User: The surface I want covered is made of the first loop and the helix after it, plus two nearby loops, one of them rich in asparagine and acid. It belongs to a nucleotidyltransferase family protein from Flavobacteriaceae, and the binder is a 63-residue minibinder.
Target sequence: MDVKNMLNTNFRIHSIIHSLSLFSNETLFLTGGTLRNAIWNKLHNFNDNYELEDCDVIFYNPNNVIKSYEKHIENELKVINPNIEWSVKNQARMHIRNGHLPYGSLFDALVAFPETCSAVALGRNWEVIAPYGISDLLNLSLVETNYCRTFEKGTFKKRIVKKEWLNKWPALKLGEEVRFTTTCPIKHNLAVA
Starting binder: MALSREERIRPFFTKQYEELLSLYYKRLKEAGTLTKETRKEADRKVQSIIEAAYAEVLAELKQ

Computed backbone of the complex, before any changes:
């Protein structure tokens, strides 16, 4: 089972992906709660739009890290699709907000997400970028990333409590560790030295 | 890569979702009741309506 098949009847996600495909100046990816919650809803047989969040869109452009550029992209997406509450973040500037070393790519920015199930990005051709794979997302497992465990102690547990995920999605299970079949880079510093 | 019948007709239903949702938002705005919570309720209702219509058409096409 893959993400596209899971979301076959999620018309909001299809509308979002189509909107991203119409934007030509950056390669934009859907991530965060909009994607994660949609999968969780499907696996619970809930309405696909249960617990909507702002639509988190990410890209990576180290050559234009001004915040107003993110807002410009948000405004263009709003013209394309006014039904969506767009939130656009250039991952090349997010290390400052998060107190991390600079990210070297979109992949590296996703490595730094707090939960493996959140570290998933979906592109215009349903391309998936997931440094920790998608198994934890598809298995309703809440697993702390190795990056967050090492560099952001406490953030994972705080997010689960604050967001009330275990209450809102009762089939979610806390996992201690993911047994990877793929290489997961765990480094003290993820910046290009 | 051949598209399934589902994939071929889904864009039409996605467009209908967008248009119906826009109409719901417009009516809420005109009534002065467009809030974060009423947007969420409208999204859920429109998804349910369009999903039911899509499922009915797919069942007809698979017979």
């Amino acid at each position: 089972m893959d993400v596209k098949n899971m979301l076959n009847t999620n018309f909001r996600i299809h509308s979002i992906i189509h909107s991203l495909s119409l934007f030509s100046n950056e390669t934009l990816f859907l991530t965060g709660g909009t994607l994660r919650n949609a999968i969780w809803n499907k696996l619970h047989n809930f309405n696909d739009n249960y617990e909507l969040e702002d639509c988190d869109v990410i890209f990576y452009n180290p050559n234009n890290v001004i915040k107003s550029y993110e807002k410009h992209i948000e405004n263009e997406l709003k013209v394309i699709n006014p039904n969506i509450e767009w939130s656009v973040k250039n991952q090349a500037r997010m290390h400052i907000r998060n107190g991390h070393l600079p990210y070297g790519s979109l992949f590296d920015a996703l490595v730094a997400f707090p939960e493996t199930c959140s570290a998933v990005a979906l592109g215009r051709n349903w391309e998936v970028i997931a440094p920790y794979g998608i198994s934890d997302l598809l298995n309703l497992s809440l697993v702390e990333t190795n990056y967050c465990r090492t560099f952001e102690k406490g953030t994972f547990k705080k997010r689960i409590v604050k967001k009330e995920w275990l209450n809102k999605w009762p089939a979610l299970k806390l996992g201690e560790e993911v047994r990877f079949t793929t290489t997961c880079p765990i480094k003290h510093n993820l910046a290009v030295a | 890569m051949a598209l399934s019948r589902e994939e071929r007709i889904r864009p039409f239903f996605t467009k209908q979702y967008e248009e119906l949702l826009s109409l719901y938002y417009k009516r809420l705005k005109e009534a002065g009741t467009l809030t974060k919570e009423t947007r969420k309720e409208a999204d859920r209702k429109v998804q349910s309506i369009i999903e039911a219509a899509y499922a009915e058409v797919l069942a007809e096409l698979k017979q």
How does the starting design sit there?

Reply: Everything here, structures and binding outcomes alike, is computed and not measured. In the model, two binder helices cover the site. On helix 1, Phe13 and Tyr17 pack on the target's Phe11, Glu18 hydrogen-bonds to the target's Ser15, and Leu21, Ser22 and Tyr25 meet its Asn83. On helix 2, Arg39 pairs with the target's Glu85, Asp43 and Arg44 lie along the loop from Asn47 to Leu52, and Gln47, Ile50 and Tyr54 reach back to Thr9 and Phe11.

User: Take P11R with T14V, both on helix 1. Pro11 has no steady target contact, and Thr14 packs on the target's His14 and Ser15. Stronger or weaker?

Reply: Stronger, by prediction, so this variant becomes the parent. Val14 keeps both neighbors and adds the target's Phe11, while Arg11 still touches nothing steadily. Tyr17 gains a hydrogen bond to the target's Asn49, though Arg10 loses its packing on Phe11. Valine's greasier side chain plausibly suits Phe11, but the two edits aren't separated.

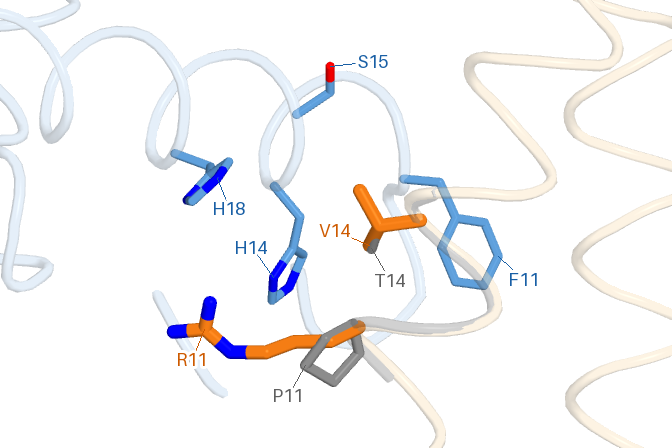
P11R and T14V near the target's Phe11, His14, Ser15 and His18, with old side chains gray, new ones orange and target residues blue. The close-ups each come from a single predicted structure, whose polar contacts are dashed; a bond that most other predictions lack is treated as absent in the text.

User: Now R44P with I50A on helix 2. Arg44 packs on the target's Asn47, Asn49 and Tyr50, and its backbone hydrogen-bonds to Asn47. Ile50 packs on Phe11. What would you expect that to do to binding?

Reply: Probably weaken it, and by a lot; the parent stays. The model finds no docked arrangement it trusts, so new contacts can't be read. Proline tends to disrupt a helix, and alanine offers Phe11 less surface. Either could be to blame.

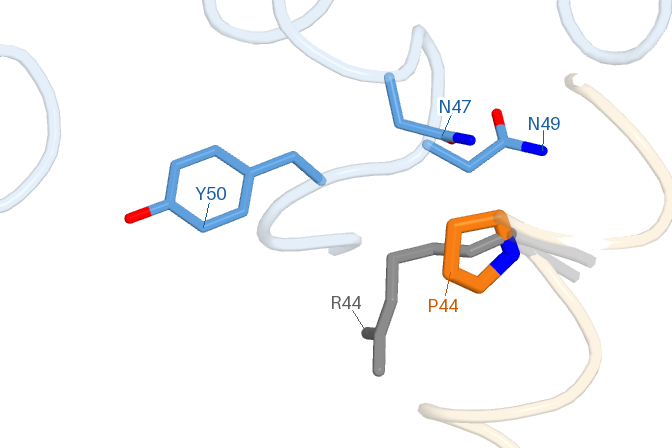
R44P laid onto the earlier design's pose, beside the target's Asn47, Asn49 and Tyr50.

User: True or false: K40A alone would favor binding? Lys40, on helix 2, only grazes the target's Leu52.

Reply: False; the prediction is much weaker binding, and the parent stands. Again the docking is too uncertain to show what Ala40 touches. So slight a contact doesn't explain so large a drop.

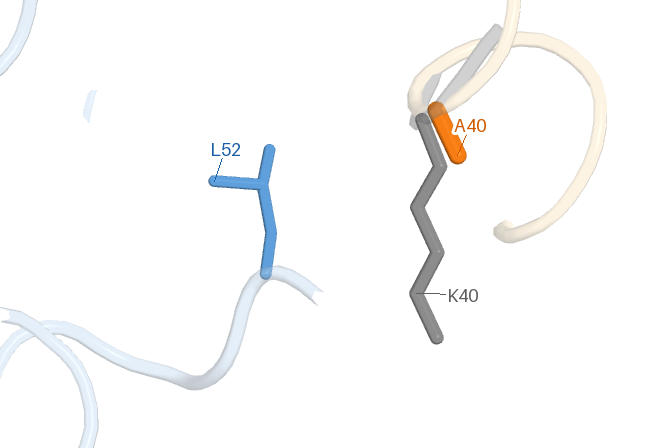
K40A laid onto the earlier design's pose, beside the target's Leu52.

User: Next, E18R with L21I on helix 1. Glu18 packs on and hydrogen-bonds to the target's Ser15, and its backbone bonds to Asn83. Leu21 packs on Asn83. Does the pair help or hurt?

Reply: It hurts, badly, according to the prediction, and is not carried forward. No reliable pose emerges. E18R swaps an acid for a longer, positively charged side chain, which may not fit beside Ser15, but L21I changes shape at the same time, so the blame can't be assigned.

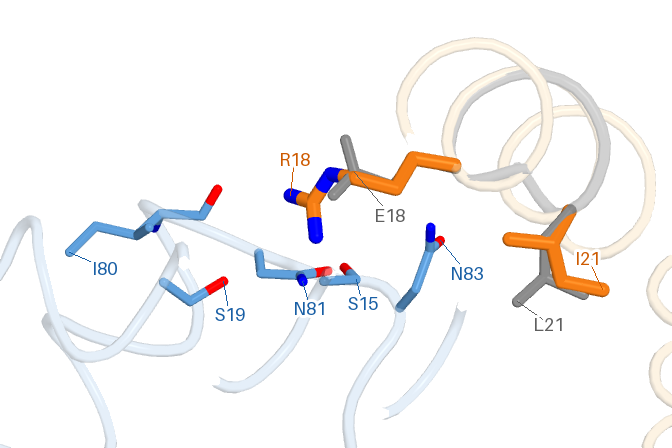
E18R and L21I laid onto the earlier design's pose, near the target's Ser15, Ser19, Ile80, Asn81 and Asn83.

User: What about R44N with Q47H? Arg44 has the contacts you described. Gln47's side chain hydrogen-bonds to the backbone of the target's Thr9 and Phe11 and to Asp48, which it also packs on. Stronger or weaker?

Reply: Weaker, and by a wide margin, in the prediction; the parent is unchanged. Asn44 keeps only a hydrogen bond to Asn49. His47 holds Thr9 and Asp48 but loses Phe11. Hydrogen bonds from Tyr17 to Asn49, Ser48 to Asn47 and Glu51 to Thr9 also vanish. The shorter Asn44 probably covers less of the loop, though its share of the loss is unknown.

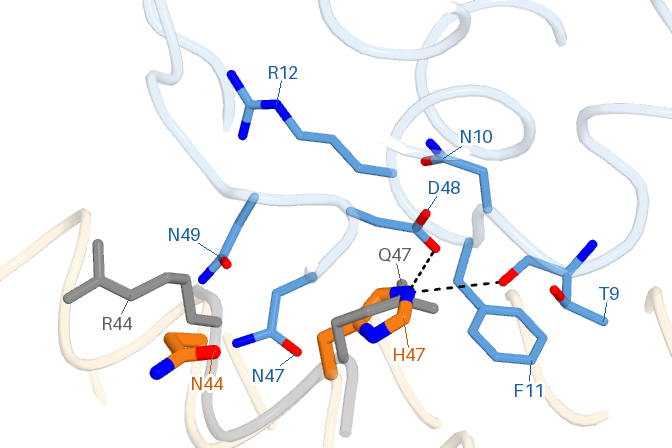
R44N and Q47H near the target's Thr9, Asn10, Phe11, Arg12, Asn47, Asp48 and Asn49.

User: And R11Q with Y54N? Arg11 has no steady contact; Tyr54, on helix 2, packs on the target's Thr9 and Phe11. What would you expect?

Reply: Probably much weaker binding, so the parent holds. The model can't place this variant with confidence. Asparagine lacks the aromatic ring that tyrosine lays against Phe11, a likely reason, although R11Q came along with it.

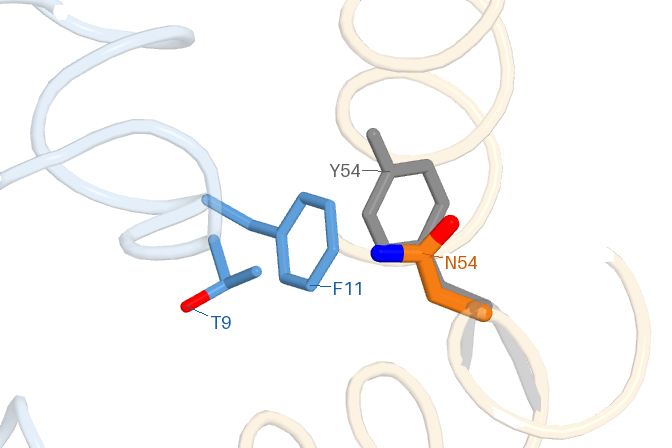
Y54N laid onto the earlier design's pose, beside the target's Thr9 and Phe11.

User: True or false: R10Q with R27K, both on helix 1, would favor binding? Arg10 packs on the target's Asn8 and His14, and its side chain hydrogen-bonds to Asn8's backbone. Arg27 touches nothing steadily.

Reply: True, as predicted, and this variant is the new parent. Gln10 keeps the bond to Asn8's backbone, still packs on His14 and adds a hydrogen bond to it. Lys27 remains without contact. Gln47 now packs on Phe11 and Tyr54 hydrogen-bonds to Asn8, while Glu51 loses its bond to Thr9. An uncharged amide seems to suit this polar corner, with the caveat that R27K was made too.

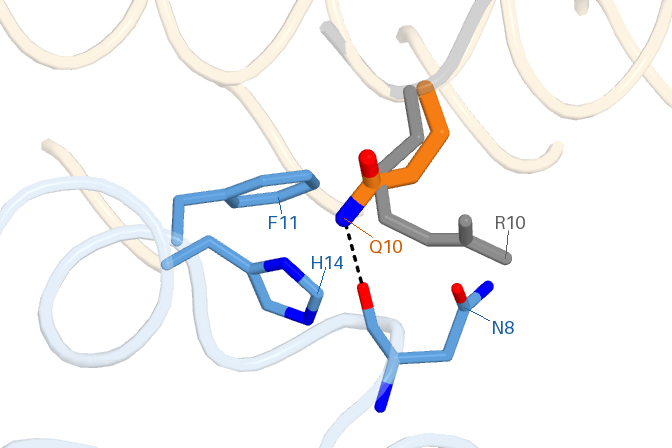
R10Q near the target's Asn8, Phe11 and His14.

User: D43Q, then. Asp43, on helix 2, packs on the target's Asn49 and Leu52, with a backbone hydrogen bond to Asn49. Helps or hurts?

Reply: It helps, the prediction says, and it becomes the parent. Gln43 keeps all of that and adds a hydrogen bond to the target's Arg12. The longer amide side chain probably makes that extra reach possible.

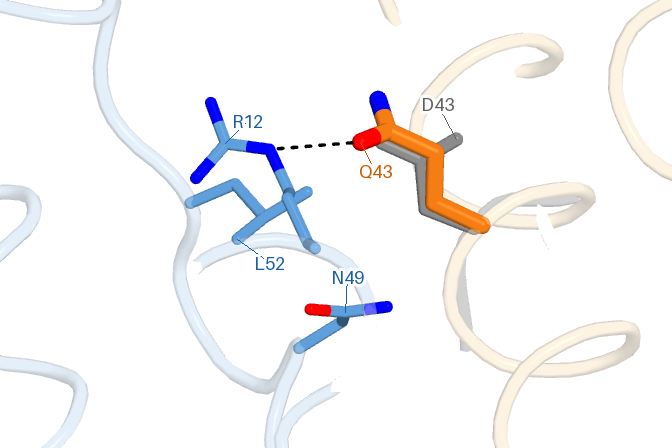
D43Q near the target's Arg12, Asn49 and Leu52.

User: Try Q10L with R39Y. Gln10 has the Asn8 and His14 contacts you just gave, and Arg39 forms a salt bridge with the target's Glu85. Stronger or weaker?

Reply: Weaker, by a large predicted margin, so the parent stays. The binder shifts: Leu10 now packs on the target's Lys187 and Leu190, and Tyr39 on its Tyr147. Tyr25 leaves Asn83, and Gln43 loses Arg12 and its packing on Asn49. Leucine can't make glutamine's side-chain hydrogen bonds and tyrosine can't replace the salt bridge, so both edits are plausible culprits.

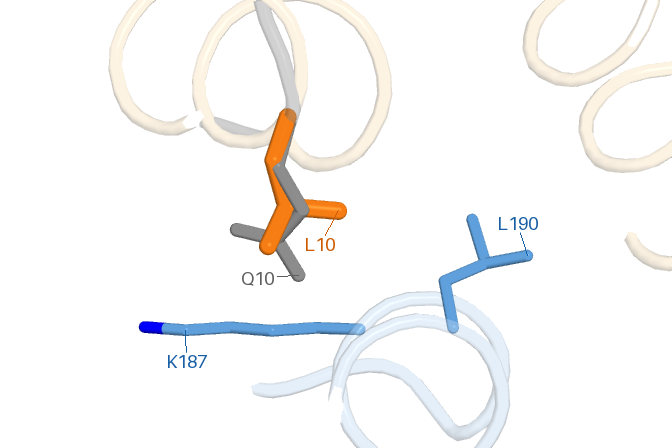
Q10L beside the target's Lys187 and Leu190, with the old binder laid onto the new pose.

User: K29R with K40A: Lys29, on helix 1, has no steady contact, and Lys40 still grazes Leu52. What would you expect?

Reply: Probably weaker binding, plainly so, and the parent is kept. Neither Arg29 nor Ala40 has a steady contact. The lost brush with Leu52 is too little to account for the result.

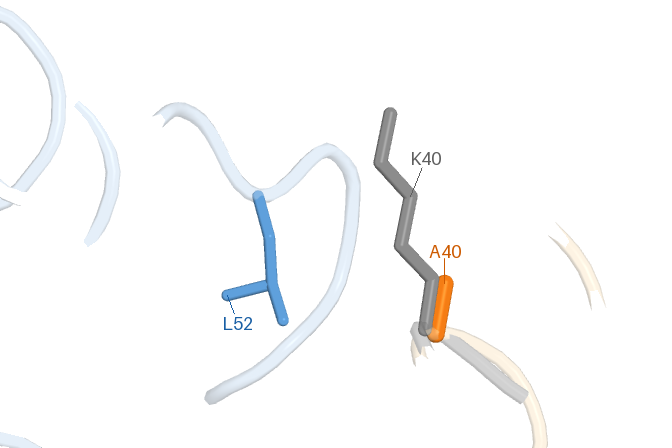
K40A, from the variant that also carries K29R, beside the target's Leu52.

User: True or false: K40A by itself favors binding to this newer parent?

Reply: False; it is predicted to disfavor binding strongly, and the parent remains. Ala40 has no steady contact with Leu52. As before, the contacts don't say why the effect is so large.

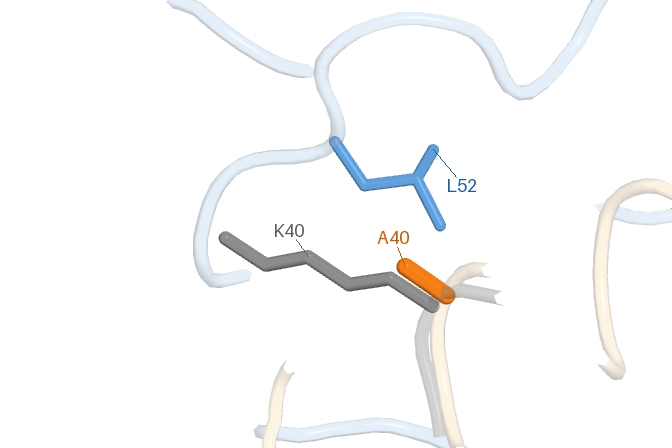
K40A alone in the newer parent, beside the target's Leu52.

User: L21F, on helix 1? Leu21 packs on the target's Asn83. Helps or hurts?

Reply: Hurts, severely, in the prediction; the parent is unchanged. Phe21 still packs on Asn83, and Arg39 gains a hydrogen bond to Asn83's backbone and packing on Glu85. But Tyr25 loses Asn83 and Gln43 loses Arg12. The bulkier ring may crowd its neighbors.

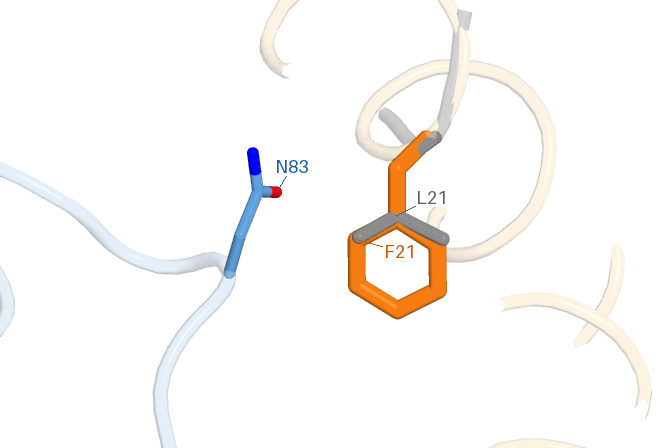
L21F beside the target's Asn83.

User: Y17E, also on helix 1. Tyr17 packs on the target's Phe11 and Arg12 and hydrogen-bonds to Asn49. Stronger or weaker?

Reply: Much weaker, by prediction, so the parent stays. No trustworthy pose results. Glutamate has no aromatic ring to set against Phe11, which probably matters here.

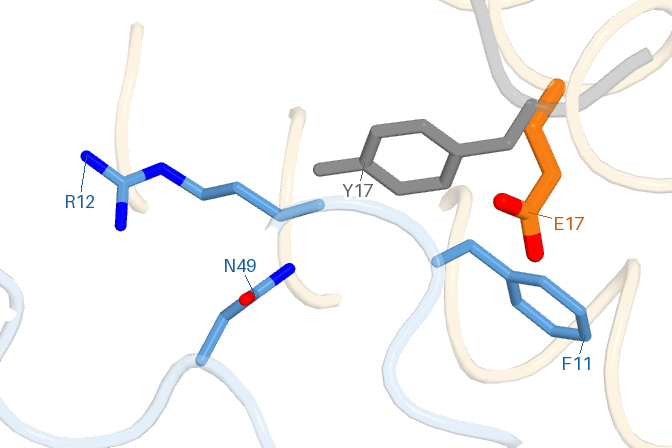
Y17E laid onto the earlier design's pose, near the target's Phe11, Arg12 and Asn49.

User: E18D with K40A? Glu18 packs on and bonds to Ser15, with its backbone bonded to Asn83; Lys40 grazes Leu52. What would you expect?

Reply: Probably nothing: predicted binding is about equal, and the parent is retained. Asp18 keeps both hydrogen bonds but not the packing on Ser15, and Ala40 has no steady contact. The acid is preserved, which may be why position 18 tolerates the change. Why K40A costs nothing in this company is unclear.

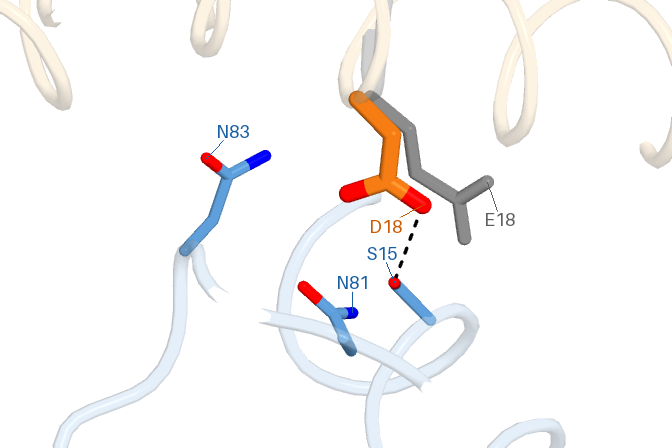
E18D near the target's Ser15, Asn81 and Asn83.

User: True or false: R44L would favor binding? Arg44 now packs on Asn47 and Asn49, with its backbone bonded to Asn47.

Reply: False; predicted binding is about the same, so the parent stays. Leu44 makes the same contacts. Gln47 gains packing on Asn47 but loses its bond to Phe11's backbone, and Gln43 loses Arg12. Arginine's charge seems dispensable here.

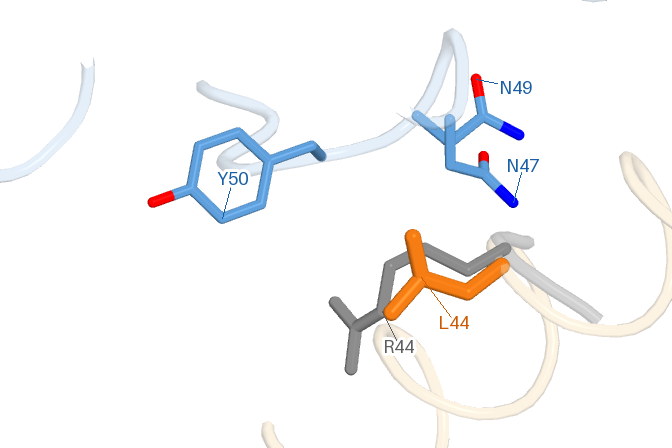
R44L near the target's Asn47, Asn49 and Tyr50.

User: V14L with E51Q? Val14 packs on the target's Phe11, His14 and Ser15. Glu51, on helix 2, packs on Thr9 with its like charge close to Asp48. Helps or hurts?

Reply: Hurts, by a large predicted margin, and the parent is kept. Leu14 touches the same three residues, and Gln51 gains a hydrogen bond to Thr9. Elsewhere, Gln10 trades its packing on His14 for a bond to Asn8, Tyr17 loses its bond to Asn49, and Gln43 its packing on that residue. Leucine's extra bulk may push on the helix, but E51Q isn't ruled out.

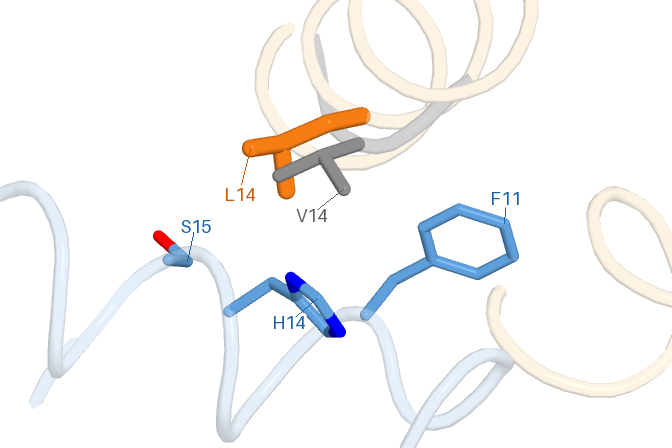
V14L near the target's Phe11, His14 and Ser15.

User: And K36D, on helix 2? Lys36 just reaches the target's Asp54. Stronger or weaker?

Reply: Weaker, and greatly so, in the prediction; the parent stands. Asp36 has no steady contact. Putting a negative charge near the acidic Asp54 is probably unfavorable.

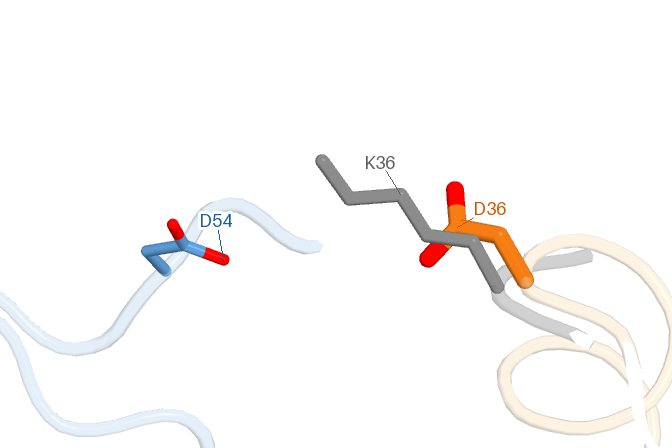
K36D beside the target's Asp54.

User: Which design is best overall, then?

Reply: The parent carrying P11R, T14V, R10Q, R27K and D43Q, predicted to bind far more strongly than the start.
Final binder: MALSREERIQRFFVKQYEELLSLYYKKLKEAGTLTKETRKEAQRKVQSIIEAAYAEVLAELKQ

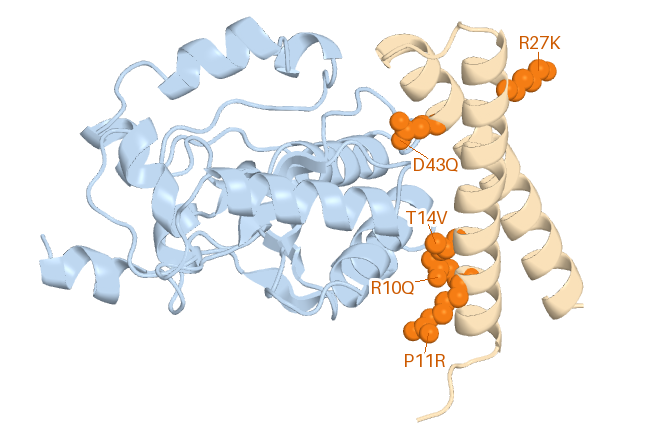
The whole final complex, target pale blue and binder pale orange, with the side chains that differ from the start as orange spheres.

User: So what does this target want from a binder?

Reply: The predictions favor an aromatic side chain at 17, against the target's Phe11 and Arg12, and probably at 54, against Thr9 and Phe11. Position 14 favors compact, greasy valine over threonine, and perhaps over leucine, though both comparisons included a second edit. At 10 and 43, glutamine suits the polar surface around Asn8, His14 and Arg12. The bond from Gln43 to Arg12 isn't decisive, since R44L loses it at no predicted cost.

Keep an acid at 18 for Ser15, leucine at 21 beside Asn83, and probably arginine at 39 for Glu85 and glutamine at 47 for the Thr9 to Asp48 stretch. Position 44 accepts arginine or leucine; asparagine and proline fared badly there, but only alongside other edits. Avoid an acid at 36, near Asp54, and a bulky ring at 21. Lysine at 40 is the safer choice, although its contacts don't explain why and one paired variant did without it.